Side-chain replacements in an antibody Fv against a bacterial thioredoxin family protein

The target was a bacterial protein of the thioredoxin family, with this sequence: MNIKVFGACCSKCTMMYGYAEEIIKEQGLDATLDKVTDIKEQMKYGIMSLPALMVDEKVISSGRMLSKKDMEKAICKK

The binder was an antibody Fv, which started as: VH: QVQLVQSGAEVKKPGASVKVSCKASGYDFDVANINWVRQAPGQGLEWMGEIGIHDFAKYYDEKFQGRVTMTRDTSISTAYMELSRLRSDDTAVYYCARADLRIDTTMDYWGQGTTVTVSS VL: DIQMTQSPSFLSASVGDRVTITCRASQSIKSYLAWYQQKPEKAPKRLIYKASTLDSGVPSRFSGSGSGTEFTLTISSLQPEDFATYYCQQYFKTPLTFGQGTKLEIK

This is the structural model for those sequences.
Amino acid sequence: MNIKVFGACCSKCTMMYGYAEEIIKEQGLDATLDKVTDIKEQMKYGIMSLPALMVDEKVISSGRMLSKKDMEKAICKK
Amino acid sequence: QVQLVQSGAEVKKPGASVKVSCKASGYDFDVANINWVRQAPGQGLEWMGEIGIHDFAKYYDEKFQGRVTMTRDTSISTAYMELSRLRSDDTAVYYCARADLRIDTTMDYWGQGTTVTVSS
Amino acid sequence: DIQMTQSPSFLSASVGDRVTITCRASQSIKSYLAWYQQKPEKAPKRLIYKASTLDSGVPSRFSGSGSGTEFTLTISSLQPEDFATYYCQQYFKTPLTFGQGTKLEIK
């Protein structure tokens, strides 16, 4: 499982990255977590607004900060 | 001249489903999210969820998880909200609203609302 | 979830009065707060976003202030057309949540 959080410097982006770290640890997930700051990678996935969350090449949110609970649902699926 | 036009009023029995449409015009449909908000008679506004511009970018309030499905058809600039297993307390006006990704992702333009009445 | 609490729930005032409606968040939402006006049988209309930015076409008698957990909407000189229900809404993170509303009646 690959998890990408897009954005570097905004407080929302930092919070979402922290949520992802906590979820991986708490759920014992075999996952990689990337913080993506490269604008070219952002444009590659059609991400028009930050923060954004992507799980296994699927954009789950863009321009909306998800709560930790909603991130967990998206990452753990179901 | 952004405009969101919703489908007409619906009367449903308990246990049925309803699908409300929201046709957008006056902007590029692929640059904004669509939110769904409902309002029961005499009550406040209740956020139901949001559908984004990507195929898997959907998130619902927990109260509606398992009963709501939000979809969009980019070819006709239309968003849909389907609520299943209706009960009498689902009687409400259902609004779609555009979230402007370019400014602050607030709900800047709203549809006229769709009245859904659930009665035996 | 972030709970939004408005006060008062009902407010009766005269034309020309200064009216203040407050909105409190259960945790910090920074400045990610919007105010909406809703008239009977109509969709809500955005008045203010980012706590204090007036939307285009909104009369200057409306103002918003606050950050963190405490926010206010002020109408400096109440007009007859301001009879409506007012909602605050946080958009800091999901789920997006509204206050319960403040119904403003003109005496």

The site centred on a strand, Lys58 to Ser62, and the loop after it, Gly63 to Ser67. Around them lay the stretch from Tyr45 to Ser49 and helical residues including Ser11, Lys12, Met15, Lys69 and Asp70. Binder residues carry H: or L: for the heavy or light chain, target residues have no prefix, and numbering is sequential along each chain. Every structure and binding outcome described here was computed, and none was measured. Each mutant was made from the current lead, the best design up to that point, and compared with it.

1. L:K93S shortened a CDR-L3 lysine that had rested against Met65. The modelled interface improved, and this mutant became the current lead. The serine only grazed Met65, Leu66 and Ser67, so its contacts did not explain the gain. A small polar residue may simply have fitted beside this loop more easily than a long, charged one.

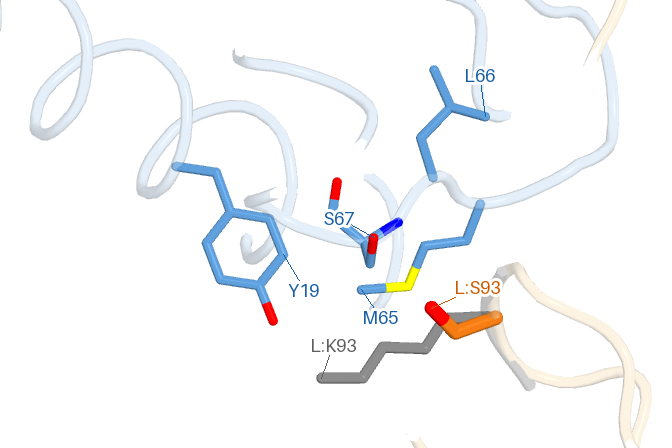
L:K93S with Tyr19, Met65, Leu66 and Ser67, showing the old side chain in gray, the new one in orange and target residues in blue. Throughout, dashed lines are the polar contacts of just the one model drawn; the description keeps to bonds found in a majority of the models.

2. H:Y59L replaced a CDR-H2 tyrosine that lay across Ser61, Arg64 and Leu66 and hydrogen-bonded to the Ile60 backbone. The replacement was predicted to be advantageous and was carried forward. Leucine kept only the Leu66 contact, while packing against Arg64 passed from L:Thr94 to H:Glu50. A compact aliphatic partner for Leu66 apparently suited the site better than a ring that touched more residues.

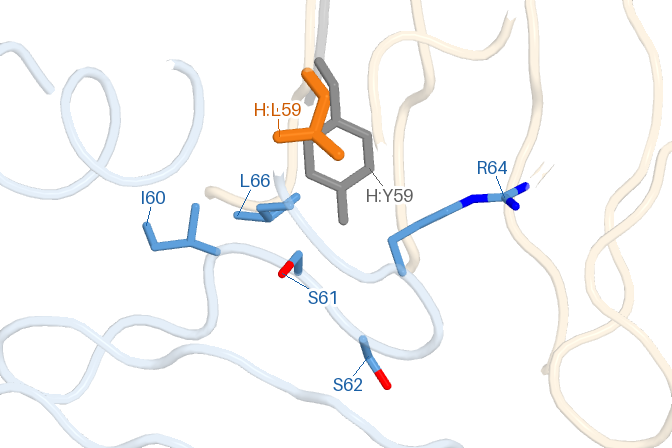
H:Y59L beside Ile60, Ser61, Arg64 and Leu66.

3. H:E50K reversed the charge of the CDR-H2 glutamate that lay against Arg64 and formed a salt bridge with it. By the model, this mutant was far less likely to bind. No reliable pose emerged, probably because an attractive ion pair had become two neighbouring positive charges.

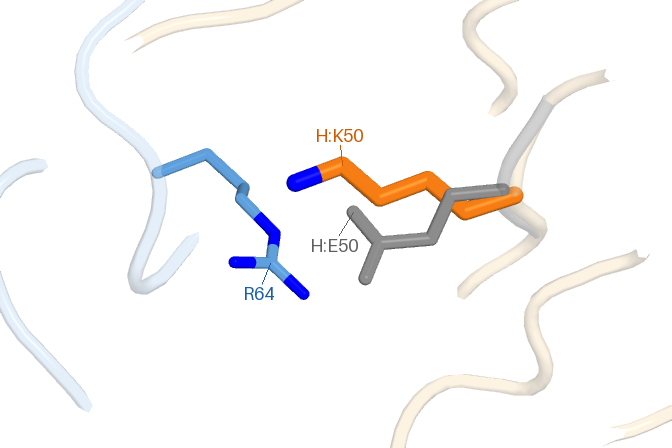
H:E50K with Arg64, overlaid on the pose of the current lead.

4. L:F92D put aspartate in place of a CDR-L3 phenylalanine that nestled against Lys12, Met15 and Met65. It was predicted to be severely damaging, and the Fv could not be placed with confidence. Two methionines and the aliphatic stem of a lysine make a greasy patch, where a carboxylate would presumably shed water for little return.

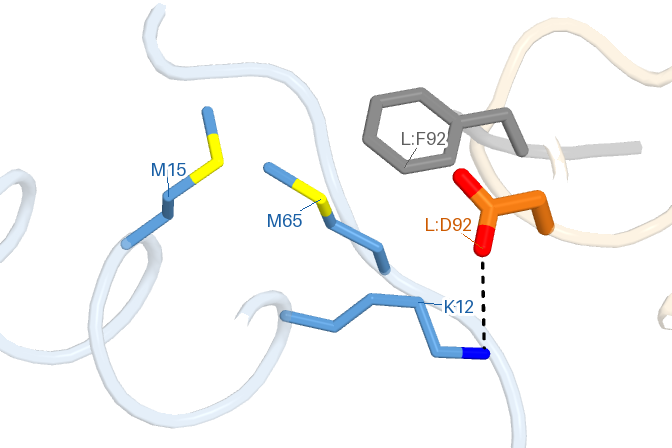
L:F92D with Lys12, Met15 and Met65.

5. L:S93D changed the serine that, in the current lead, now hydrogen-bonded to the Ser67 backbone. Predicted binding diminished sharply. There was no trustworthy pose to inspect, but a carboxylate cannot donate a hydrogen bond as a hydroxyl does, and nearby Asp70 may have repelled it.

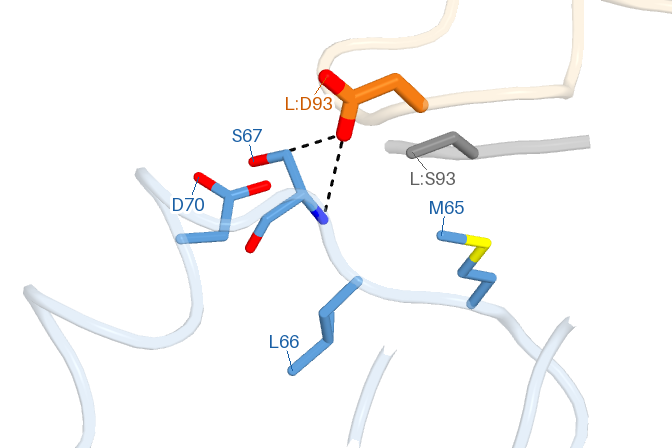
L:S93D alongside Met65, Leu66, Ser67 and Asp70.

6. L:F92I exchanged the ring lying on Lys12, Met15 and Met65 for a branched aliphatic side chain. The modelled interface deteriorated badly. Isoleucine merely brushed Lys12 and Met65 and missed Met15, and L:Ser93 lost its bond to Ser67. Taken with the aspartate, this suggested that the patch needed the reach and flat face of the ring as well as its hydrophobicity.

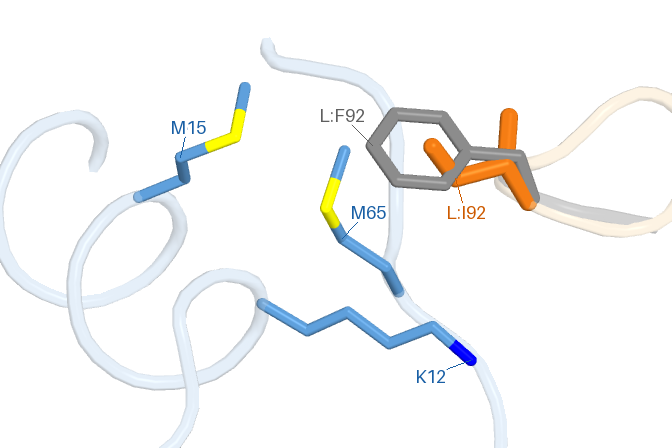
L:F92I next to Lys12, Met15 and Met65.

7. L:P95K introduced lysine at a CDR-L3 proline that made only glancing contact with Asp70. The model rated this mutant much less likely to bind and gave no dependable pose. Although lysine could in principle have paired with Asp70, the proline probably mattered for holding the loop in shape.

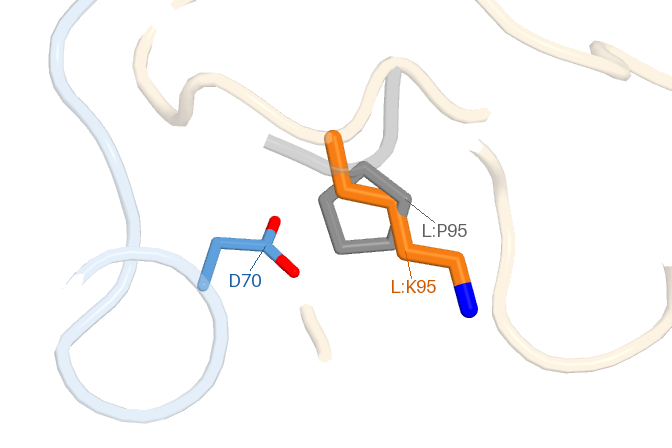
L:P95K with Asp70, superimposed on the pose of the current lead.

8. H:A99E placed glutamate at a CDR-H3 alanine that only just reached Arg64. The replacement was predicted to be highly damaging. The glutamate did form a salt bridge with Arg64, but H:Thr105 lost its backbone and side-chain hydrogen bonds to that arginine, and L:Thr94 came off Leu66. Arg64 already had an acidic partner, and another seemed to disrupt the network around it.

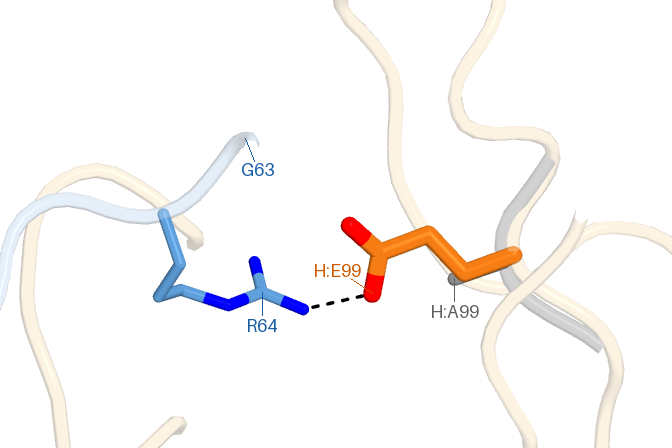
H:A99E near Gly63 and Arg64.

9. H:L101D made an acid of the CDR-H3 leucine that leaned on Met48 and Ser49. This was predicted to diminish binding. Aspartate scarcely reached Ser49 and Gly63, and packing against Arg64 shifted from H:Glu50 to L:Thr94. The likely cost was a charge at the interface with no partner to make up for the lost packing.

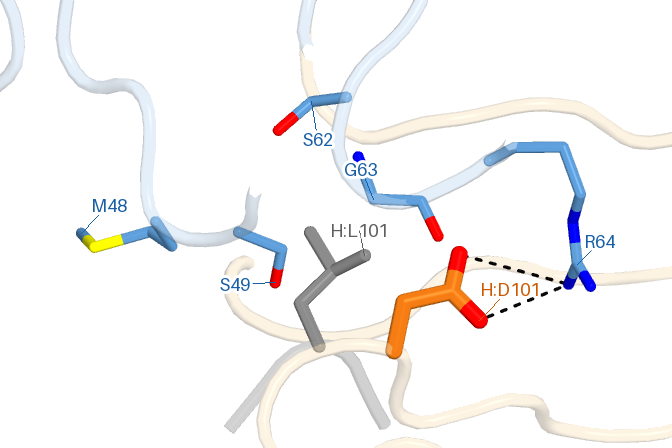
H:L101D with Met48, Ser49, Gly63 and Arg64.

10. H:L101Q swapped the same leucine, on Met48 and Ser49, for a neutral amide. The replacement was predicted to be tolerated, with no real gain, so the current lead stood. Glutamine gave up the packing but hydrogen-bonded to Ser49 through its own backbone. Polarity itself thus seemed acceptable, pointing to charge or shortness as the trouble with aspartate.

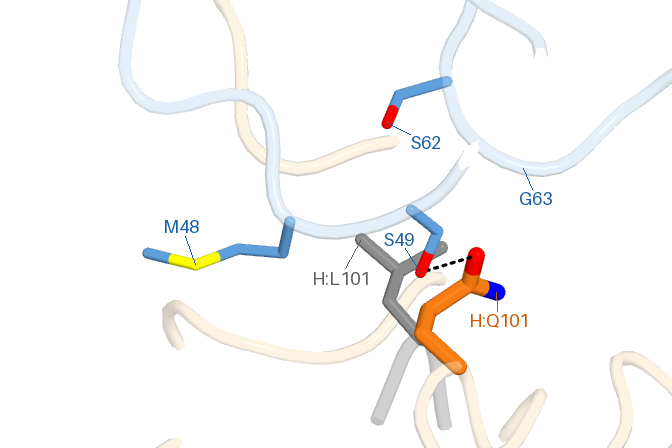
H:L101Q among Met48, Ser49, Ser62 and Gly63.

11. L:Y32W enlarged the CDR-L1 aromatic residue that lay against Lys12. Predicted binding was essentially unchanged, and the replacement was not kept. Tryptophan also rested on Lys12, and the backbone of L:Tyr91 gained a hydrogen bond to that lysine. One ring apparently served about as well as the other.

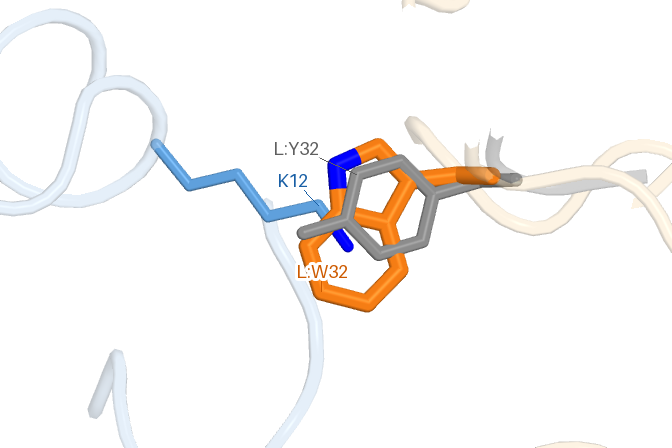
L:Y32W beside Lys12.

12. L:S93A removed the hydroxyl that bonded to the Ser67 backbone. The modelled interface deteriorated. Alanine made only marginal contact with Met65, and L:Phe92 slipped off Met15, although L:Thr94 gained packing on Arg64. Small size alone therefore seemed insufficient, and the serine hydroxyl probably helped to seat CDR-L3.

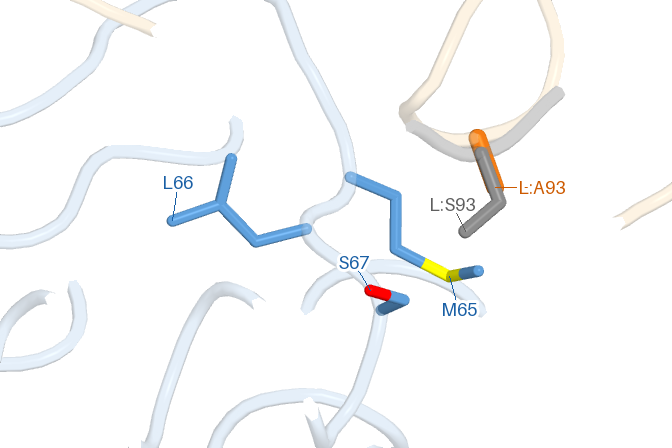
L:S93A with Met65, Leu66 and Ser67.

13. H:A57L added bulk to a CDR-H2 alanine that skimmed Val59 and Ile60. By the model, binding became much less likely. Leucine packed against Ser61 and Ser62, H:Leu101 moved from Ser49 to Gly63 and Arg64, and H:Asp104 gained a salt bridge with Lys12. However, H:His54 lost its hydrogen bond to Tyr45, and H:Thr105 its backbone bond to Arg64. The larger side chain probably pushed the heavy-chain loops out of register, at a cost the new contacts could not repay.

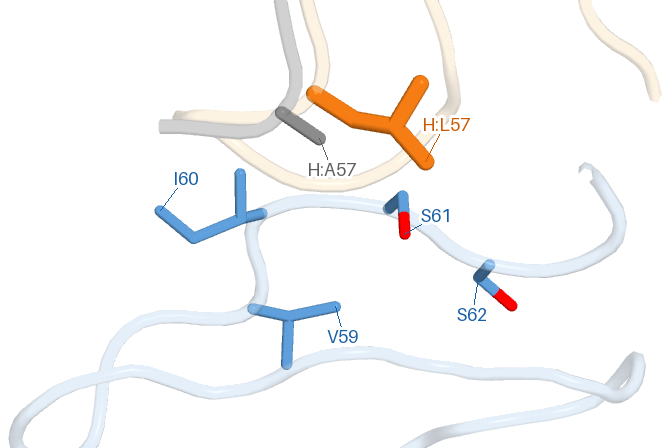
H:A57L along Val59, Ile60, Ser61 and Ser62.

14. H:H54V replaced a CDR-H2 histidine that hydrogen-bonded to the backbone of Tyr45 and Gly46 and touched Ile47 and Val59. The predicted damage was large. Valine retained only the Val59 contact, and across the interface L:Ser93 traded its Ser67 bond for packing on Met65. A nonpolar side chain cannot satisfy backbone polar groups, so an anchor had most likely been lost.

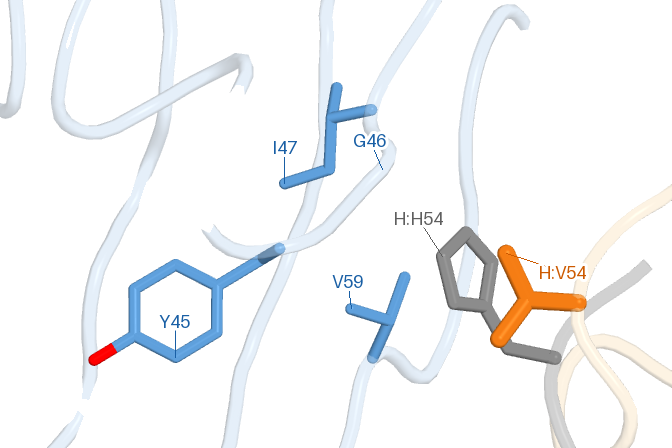
H:H54V with Tyr45, Gly46, Ile47 and Val59.

15. L:T94L altered a CDR-L3 threonine that shared a main-chain hydrogen bond with Met65, sat against Leu66, and hydrogen-bonded to Asp70 and the Ser67 backbone. Predicted binding fell steeply, and no convincing pose was found. Leucine lacks the hydroxyl, and its bulk may also have kept the two backbones apart.

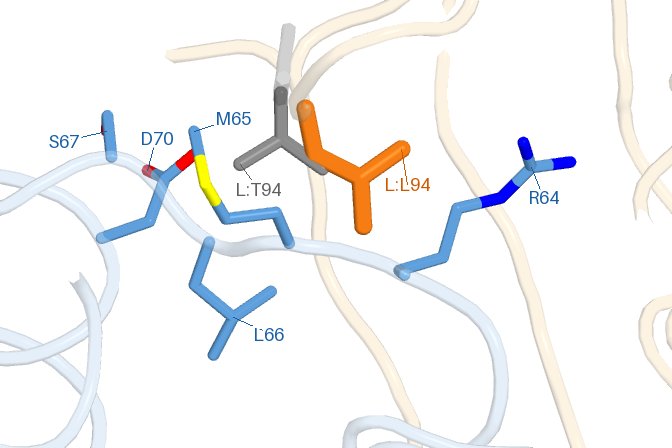
L:T94L with Met65, Leu66, Ser67 and Asp70, overlaid on the pose of the current lead.

16. L:T94Y offered a hydroxyl on an aromatic ring in place of the same threonine, with its contacts to Met65, Leu66, Ser67 and Asp70. This mutant too was far less likely to bind, by the model, and its placement was uncertain. Tyrosine holds its hydroxyl much farther from the backbone, so both replacements suggested a snug site for a short polar residue.

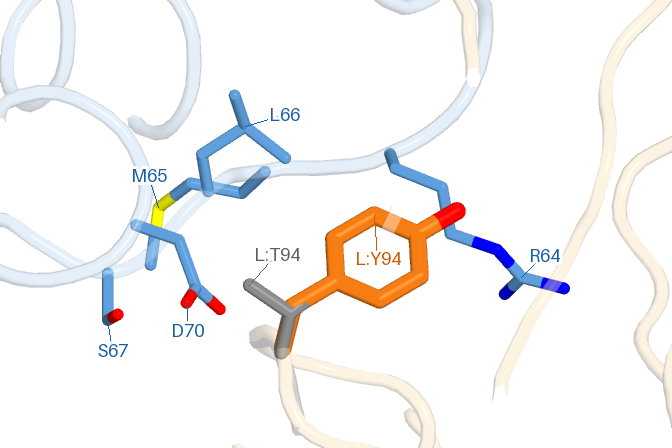
L:T94Y with Met65, Leu66, Ser67 and Asp70, superimposed on the pose of the current lead.

17. L:Y32D substituted aspartate for the tyrosine resting on Lys12. It was predicted to boost binding, and the mutant became the current lead. Aspartate formed a salt bridge with Lys12, while L:Thr94 took over packing on Arg64 from H:Glu50. From this position, pairing with the lysine's charge seemed worth more than covering it with either ring.

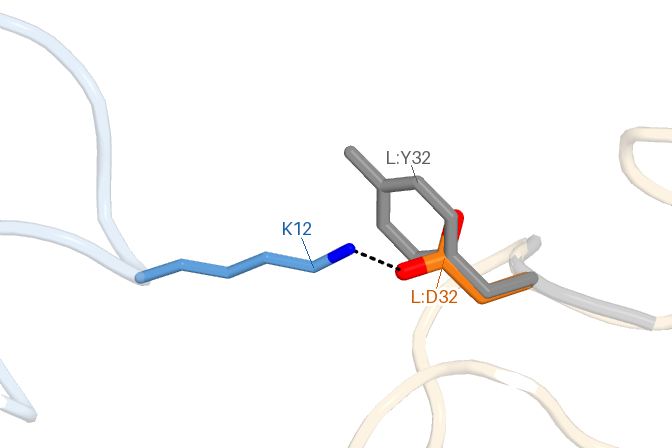
L:Y32D next to Lys12.

18. H:F56Q put glutamine at a CDR-H2 phenylalanine that lay along Lys58. The modelled interface was neither better nor worse, and the phenylalanine stayed. Glutamine still rested on Lys58. Elsewhere, H:Glu50 and H:Leu59 packed against Arg64 in place of L:Thr94, and H:Leu101 lost the backbone bond to Ser49 that it made in the current lead. The Lys58 contact did not appear to require a ring.

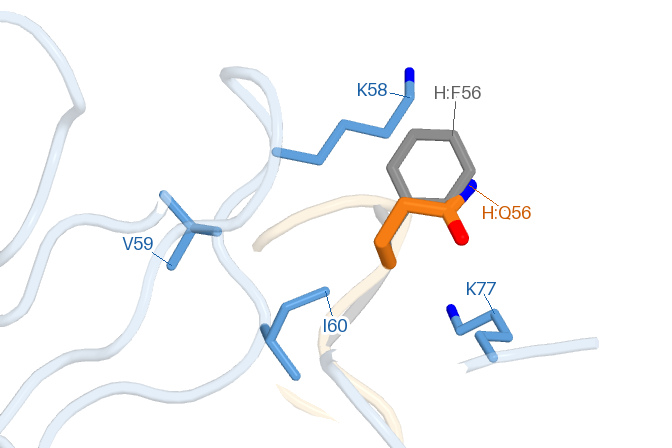
H:F56Q with Lys58, Val59, Ile60 and Lys77.

The best design overall carried L:K93S, H:Y59L and L:Y32D. Its interface was confidently predicted, and by the model it was far more likely to bind than the starting Fv. Its sequence was: VH: QVQLVQSGAEVKKPGASVKVSCKASGYDFDVANINWVRQAPGQGLEWMGEIGIHDFAKLYDEKFQGRVTMTRDTSISTAYMELSRLRSDDTAVYYCARADLRIDTTMDYWGQGTTVTVSS VL: DIQMTQSPSFLSASVGDRVTITCRASQSIKSDLAWYQQKPEKAPKRLIYKASTLDSGVPSRFSGSGSGTEFTLTISSLQPEDFATYYCQQYFSTPLTFGQGTKLEIK

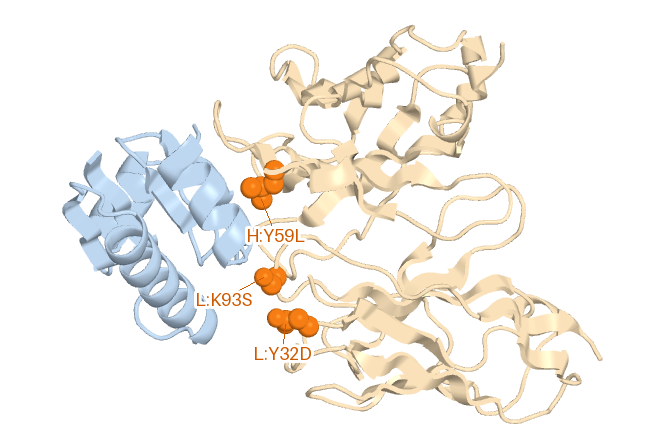
The whole final complex, with the target in pale blue, the binder in pale orange and side chains that differ from the start as orange spheres.

The predictions favored a binder that gripped the loop from Gly63 to Ser67 with both chains. Arg64 wanted an acid at H:50, with the hydrogen bonds from H:Thr105 left undisturbed, and Leu66 preferred leucine to tyrosine at H:59. In CDR-L3, the model favored an aromatic ring at L:92 for the methionine patch, short hydroxyl side chains at L:93 and L:94, and proline at L:95. On the flanks, it favored aspartate at L:32 for Lys12 and a hydrogen-bonding histidine at H:54, while H:56 and H:101 each accepted glutamine. The things to avoid, by the same predictions, were lysine at H:50 or L:95, extra bulk at H:57 or L:94, and acids at L:92, L:93, H:99 or H:101. New contacts did not pay in the model when they displaced existing hydrogen bonds.